The target is the regulator of polyketide synthase expression from Mycolicibacterium chitae, possibly a single domain of it.

Target sequence: MLGPLALDSPEAERLRSTLRAYYACGGSKVAASSTLLVHEKTVAYRLRQASRQLGVSIDDHRVDTEAALSVLSVMR

Starting binder sequence: SAAAEKANAVLEAAEKGDIKKMAKAIVELILILKKKGSSAVYLFDGPLKRLKDGKRADLFKEIIKLFKKTDPEYAKYLEQ

Computed backbone of the complex, before any changes:
């Protein structure tokens, strides 16, 4: 049940953008928070929500998830 | 990886406005994810269904055409 993460809502976009930044930073919450200009606590919260919606650790299947997210960003 | 290659193909096709190439690469990516049992495939269910009613309806049609050949049950599910 991954519908909310894939939604067109501003909330879903923030989760997707945070995941993309996290992966681009090599799995660093600190670096991702700097890129996104938000607190590390905000990054941690968003990653936790994304993990719940994916049903797995965001660090498992990282390449697959990153590929899917990039495609979703251009499908709109 | 194979998934990353197909994602890049989608991005390239989108930049060129090539709907048929986009559809082909999207379907191939999804089939790769299904074959390896990756949960990332489930990220597509909602967005694919929403294409039908959006400005990307032509992309939806091409995707469904390809899935009817490769995963007809998924095509049926998406068209619900």
């Amino acid at each position: 049940m991954l519908g909310p993460l894939a939604l067109d809502s501003p909330e879903a976009e923030r989760l997707r953008s945070t995941l993309r930044a996290y992966y681009a930073c090599g799995g660093s919450k600190v670096a991702a928070s700097s890129t996104l200009l938000v607190h590390e606590k905000t990054v941690a919260y968003r990653l936790r929500q994304a993990s719940r919606q994916l049903g797995v650790s965001i660090d498992d299947h990282r390449v697959d998830t990153e590929a899917a997210l990039s495609v979703l960003s251009v499908m709109r | 990886s194979a998934a990353a290659e197909k994602a890049n193909a989608v991005l390239e096709a989108a930049e060129k406005g090539d709907i048929k190439k986009m559809a082909k690469a999207i379907v191939e990516l999804i089939l790769i994810l299904k074959k390896k049992g990756s949960s990332a495939v489930y990220l597509f269910d909602g967005p694919l269904k929403r294409l039908k009613d959006g400005k990307r309806a032509d992309l939806f049609k091409e995707i469904i055409k390809l899935f009817k050949k490769t995963d007809p049950e998924y095509a049926k599910y998406l068209e619900q």

All structures and binding outcomes described here are computed predictions, not measurements.

## Round 1

If L48I, K55P and R56K are applied to the starting binder, predicted binding stays about level. In binder helix 3, Leu48 rests against target Met75, which isoleucine only grazes. Loop position 55 makes no lasting contact as either residue. Neighbouring Arg56 hydrogen-bonds to the backbone of target Val74, Met75 and Arg76, while lysine keeps only the bond to Arg76, suggesting that the full network is dispensable. The starting design stays.

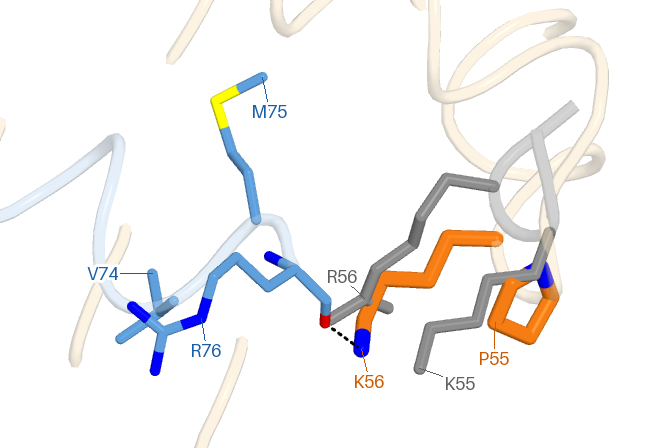
R56K and K55P near target Val74, Met75 and Arg76, with old side chains gray, new ones orange and target residues blue. Only one of the repeated predictions is pictured each time, with dashes for its possible hydrogen bonds; the discussion ignores those that don't recur across predictions.

## Round 2

Together, A3V, I26T and R56F are predicted to help binding. Phe56 trades arginine's hydrogen bonds for packing against target Met75 and Arg76, whose long side chains plausibly suit an aromatic ring. In helix 2, Thr26 keeps isoleucine's contact with target Met75 but loses Val71. Val3, in helix 1, only brushes the target, much as alanine does. Elsewhere, binder Ser39 and Gly46 gain hydrogen bonds to the backbone of target Leu54 and Ala6, respectively. No single change can be credited, and all three carry forward.

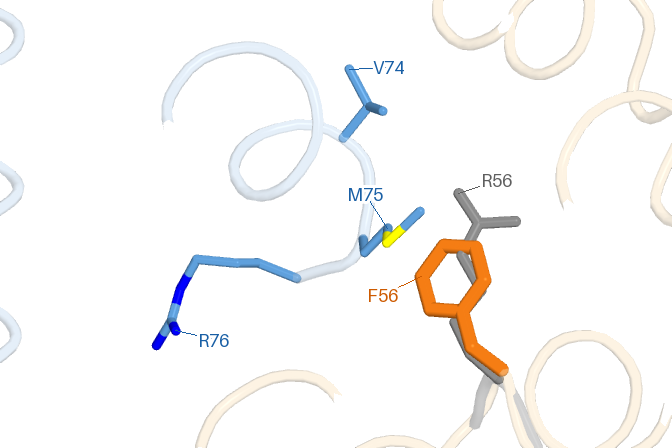
R56F beside target Val74, Met75 and Arg76, with the designs overlaid.

## Round 3

L59F seems to diminish predicted affinity sharply. Leu59, in binder helix 4, lies against target Met75; with phenylalanine, no reliable complex emerges. Both residues are hydrophobic, so the likely difficulty is fitting a larger, rigid ring into this space. Leu59 stays.

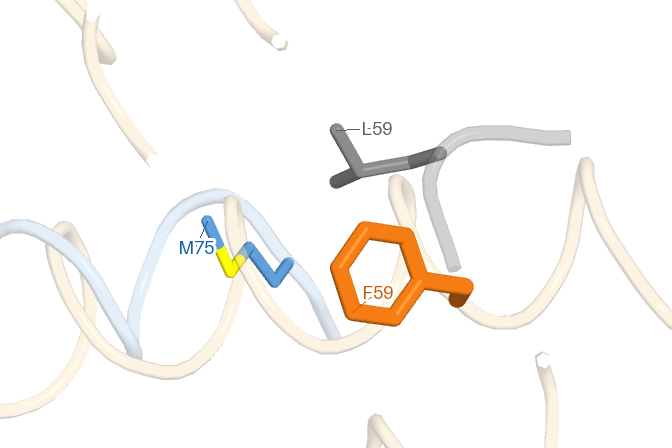
L59F beside target Met75, with the designs overlaid.

## Round 4

L11F, M22I and L43Q amount to a large predicted impairment, leaving the binding arrangement uncertain. Binder Leu11 (helix 1) had touched target Val74, and Met22 (helix 2) target Met75. Leu43 (helix 3) had nestled among target Leu5, Leu54, Thr65, Ala68 and Leu69. A polar amide in that mostly hydrophobic pocket is a plausible cause, although the other changes may contribute. None is kept.

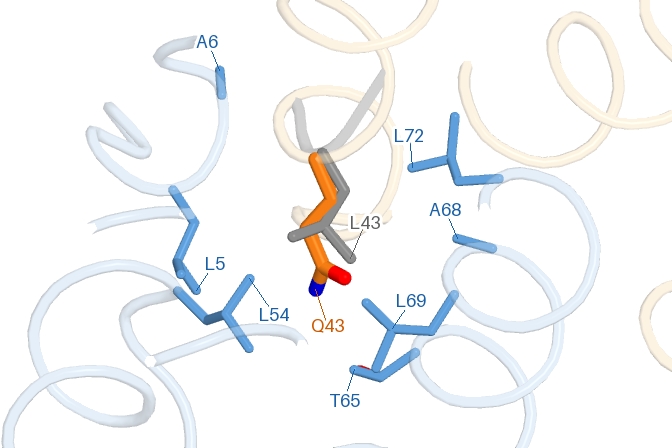
L43Q among target Leu5, Leu54, Thr65, Ala68 and Leu69, with the designs overlaid.

## Round 5

Relative to the best design so far, D45R and R50K make the modelled interaction neither stronger nor weaker. Both lie in binder helix 3. Arg45 reaches target Ala6 more fully than aspartate, with no evident benefit. Lys50 preserves arginine's salt bridge to target Asp8, so either positive side chain appears adequate in this setting. The round 2 design stays.

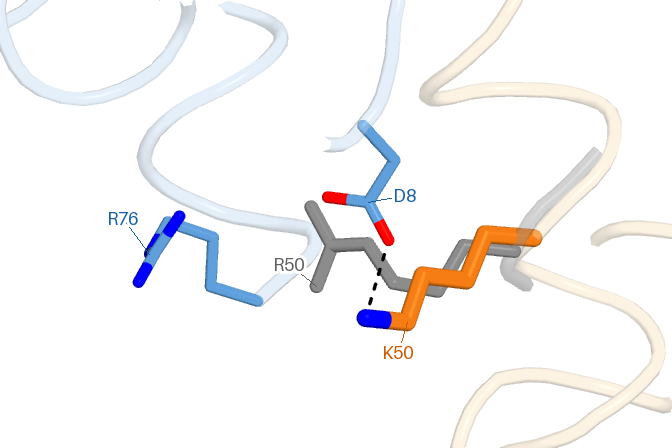
R50K near target Asp8 and Arg76.

## Round 6

V3Q and Y42F bring a predicted gain in complex formation. Where binder Val3 only skims the surface, the longer glutamine lies against target Val63 and hydrogen-bonds to Asp64. In helix 3, Tyr42 contacts target Met1, whereas phenylalanine merely brushes Ala6. The new hydrogen bond is an attractive explanation, but the changes are not separated here. Both carry forward.

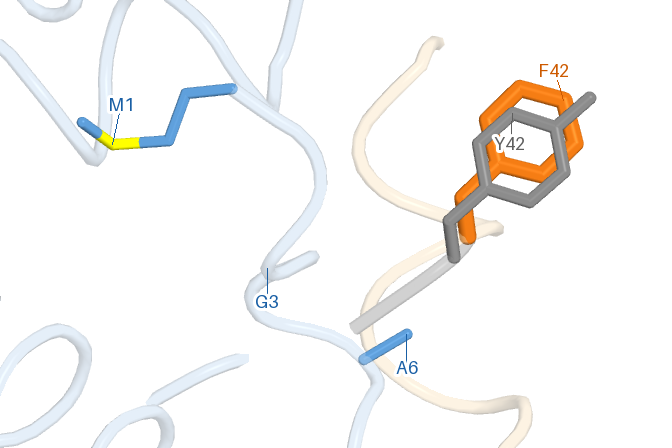
Y42F near target Met1, Gly3 and Ala6.

## Round 7

If F44L is applied, expected binding goes down. Phe44, in binder helix 3, spans target Ala68, Val71 and Leu72. The smaller leucine loses Val71, and the backbone hydrogen bond between binder Gly46 and target Ala6 also disappears. The ring probably both covers this hydrophobic patch and helps seat its helix. Phe44 stays.

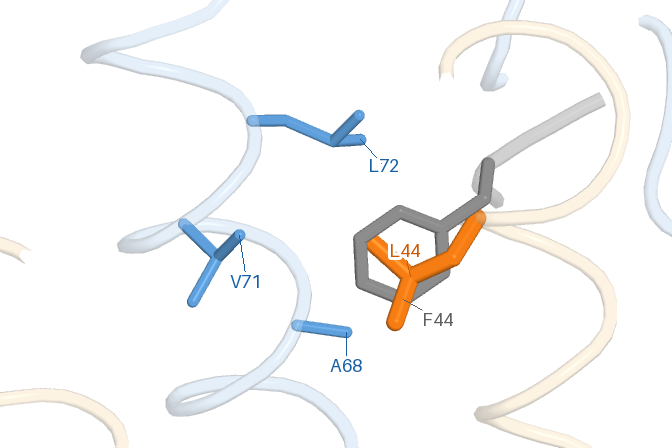
F44L against target Ala68, Val71 and Leu72.

## Round 8

The pair L33K and G46M is predicted to hurt binding severely, with no dependable placement of the binder. Leu33, in helix 2, had rested on target Asp64. Lysine might seem a natural partner for that acid, but burying a charge can be costly. Gly46, in helix 3, had bonded backbone to backbone with target Ala6, a close approach that a methionine side chain could obstruct. Both changes are dropped.

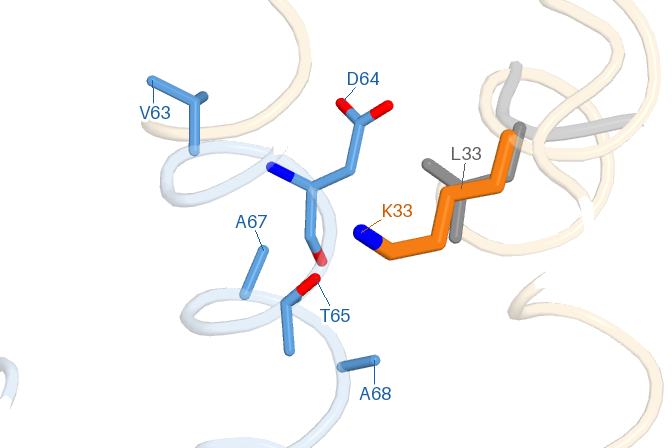
L33K near target Val63, Asp64 and Ala68, with the designs overlaid.

## Round 9

T26I with L33K seems to reduce computed affinity greatly, again leaving no credible complex. Binder Thr26 had contacted target Met75, as isoleucine does in the starting design. Suspicion therefore falls on the change shared with round 8, although L33K is never tested alone. Leucine's nonpolar packing may matter more than a possible charge pair with target Asp64. Neither change is kept.

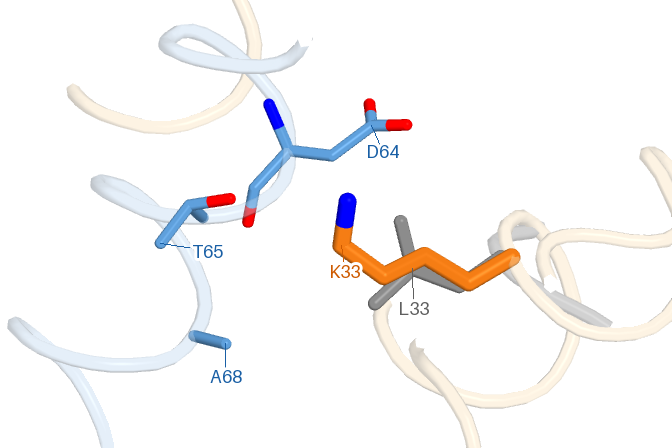
L33K near target Asp64, Thr65 and Ala68, with the designs overlaid.

## Round 10

F42M is a probable improvement in modelled binding. Binder Phe42 only grazes target Ala6, whereas methionine settles against Ala6, Gln53 and Leu54. Nearby, binder Ser39 also gains packing with target Leu54. A flexible hydrophobic chain apparently follows this surface better than a rigid ring. The gain belongs to this change alone, and Met42 carries forward.

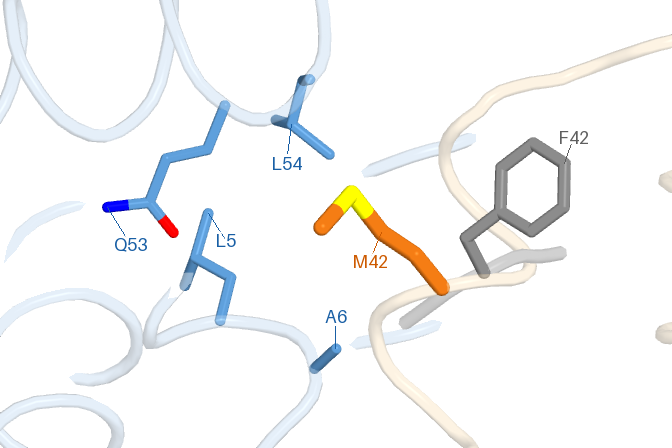
F42M near target Leu5, Ala6, Gln53 and Leu54.

## Round 11

Compared with the best design so far, K55R and Y77F leave the predicted interaction about the same. Binder Lys55 hardly reaches target Arg76, while arginine hydrogen-bonds to its backbone. A bond at this loop may offer little over one to water. Position 77, in helix 5, makes no persistent contact either way. The round 10 design stays.

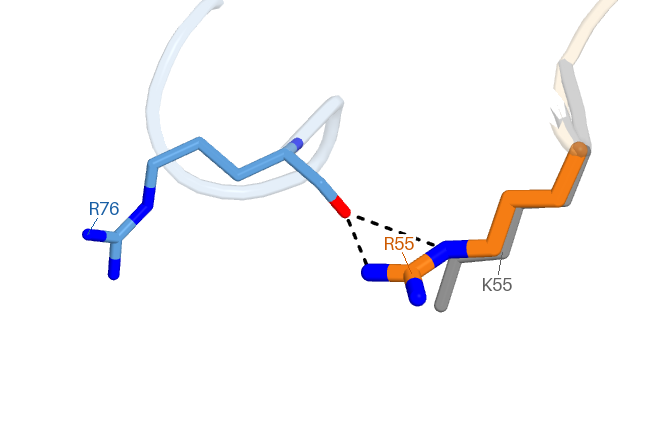
K55R beside target Arg76.

## Round 12

L48E and L51S, both in binder helix 3, produce a predicted loss in complex formation. Leu48 lightly touches target Met75, while glutamate lies against target Asp8, bringing like charges together. Leu51 covers Met75, but the short serine makes no stable contact. Binder Thr26 also loses Met75. Reduced hydrophobic cover and charge repulsion could both contribute, and the leucines stay.

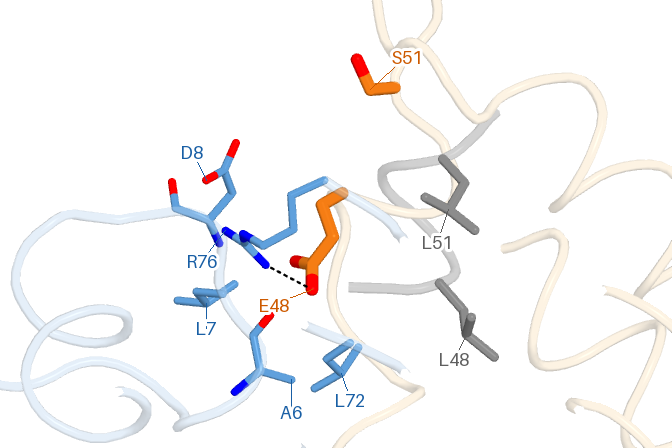
L48E and L51S near target Ala6, Asp8, Leu72 and Arg76, with the designs overlaid.

## Round 13

If M42P, L43S and R50F are applied, predicted binding falls steeply and no well-defined complex remains. Proline removes binder Met42's packing around target Ala6 and Leu54 and may distort helix 3. Serine is probably too small and polar for the pocket that Leu43 fills, and Phe50 cannot form arginine's salt bridge to target Asp8. Any of these could be responsible, and all are discarded.

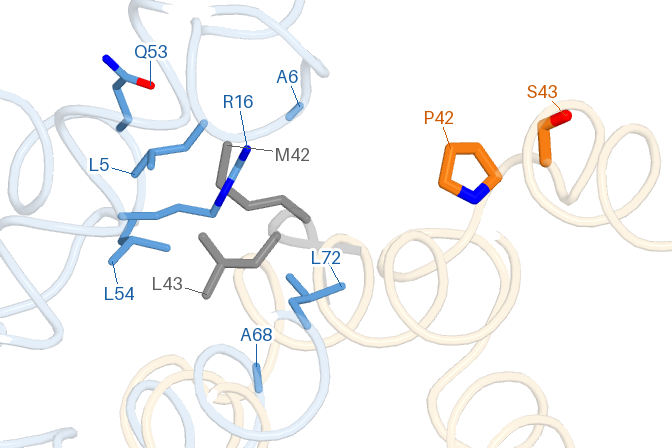
L43S and M42P near target Leu5, Ala6, Leu54 and Ala68, with the designs overlaid.

## Round 14

A40E is predicted to harm binding greatly, leaving the binder without a convincing position. Ala40, in helix 3, sits directly against target Asp64. Glutamate adds both bulk and negative charge there, so crowding and repulsion are each plausible. Ala40 stays.

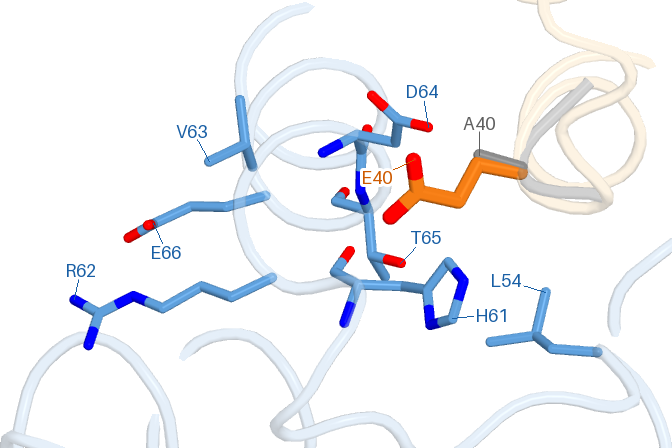
A40E near target Asp64, Thr65 and Glu66, with the designs overlaid.

## Round 15

Q3V and R50K seem to weaken predicted affinity drastically, and no reliable complex forms. Valine cannot make binder Gln3's hydrogen bond to target Asp64, while lysine could in principle retain Arg50's bridge to target Asp8. Yet Val3 and Lys50 coexist without penalty in round 5, where positions 42 and 45 differ. The contacts do not explain so large a drop, which may depend on the surrounding sequence. Neither change is kept.

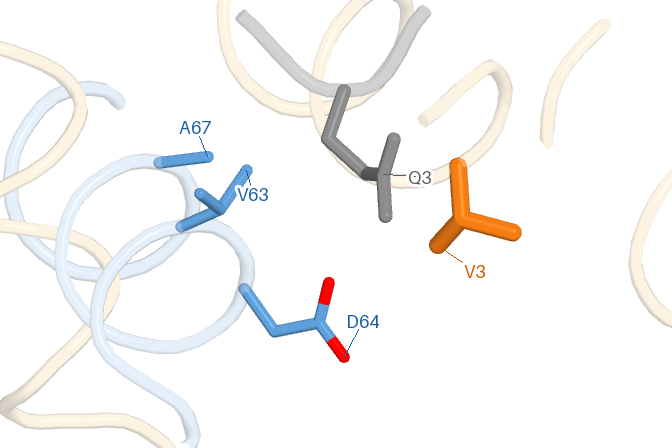
Q3V near target Val63, Asp64 and Ala67, with the designs overlaid.

## Round 16

L11K with A25G is a likely improvement in computed binding. Binder Leu11 rests on target Val74, whereas lysine only skims Ser70 and Val74. Position 25, in helix 2, has no sustained target contact as alanine or glycine. The changed residues' own contacts thus do not explain the gain. Binder Thr26 and Leu29 both regain target Val71, however, suggesting that helix 2 settles differently. Both changes carry forward.

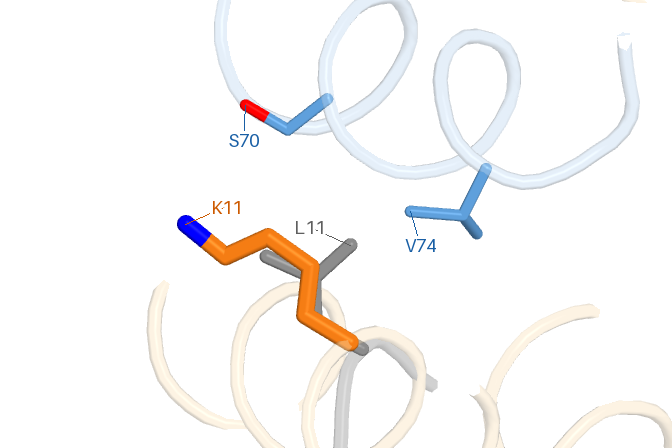
L11K near target Ser70 and Val74.

## The resulting design

The round 16 design is the best overall, with a confidently modelled interface and far better predicted binding than the start. It carries A3Q, L11K, A25G, I26T, Y42M and R56F.

Final binder sequence: SAQAEKANAVKEAAEKGDIKKMAKGTVELILILKKKGSSAVMLFDGPLKRLKDGKFADLFKEIIKLFKKTDPEYAKYLEQ

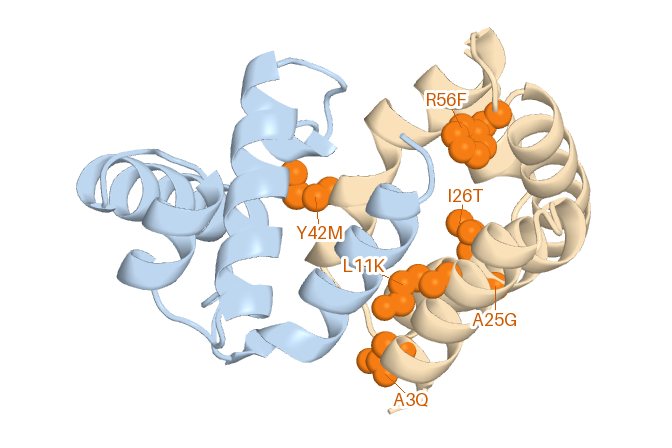
The final complex, with the target pale blue, the binder pale orange and side chains that differ from the start as orange spheres.

## What this target wants

The predictions favor a hydrophobic face centred on binder helix 3: flexible methionine at 42 against target Leu5, Ala6 and Leu54, leucine at 43 in the adjoining pocket, and phenylalanine at 44 across Ala68, Val71 and Leu72. Target Met75 is covered by binder Thr26, Leu51, Phe56 and Leu59. The preferences at 42, 44 and 59 rest on single changes, while the others are inferred from combinations and contacts.

Around target Asp64, the favored design places polar partners (binder Gln3, Lys36 and Ser38) alongside nonpolar Leu33 and small Ala40. It also keeps Gly46 close to the backbone of target Ala6, and a positive side chain at 50, most safely arginine, opposite target Asp8.

The predictions argue against glutamate at binder position 40, leucine at 44 and phenylalanine at 59. More tentatively, they discourage lysine at 33, proline at 42, polar residues at 43 or 51, bulk at 46 and an acid at 48. Extra contacts from positions 45 and 55 bring no evident benefit.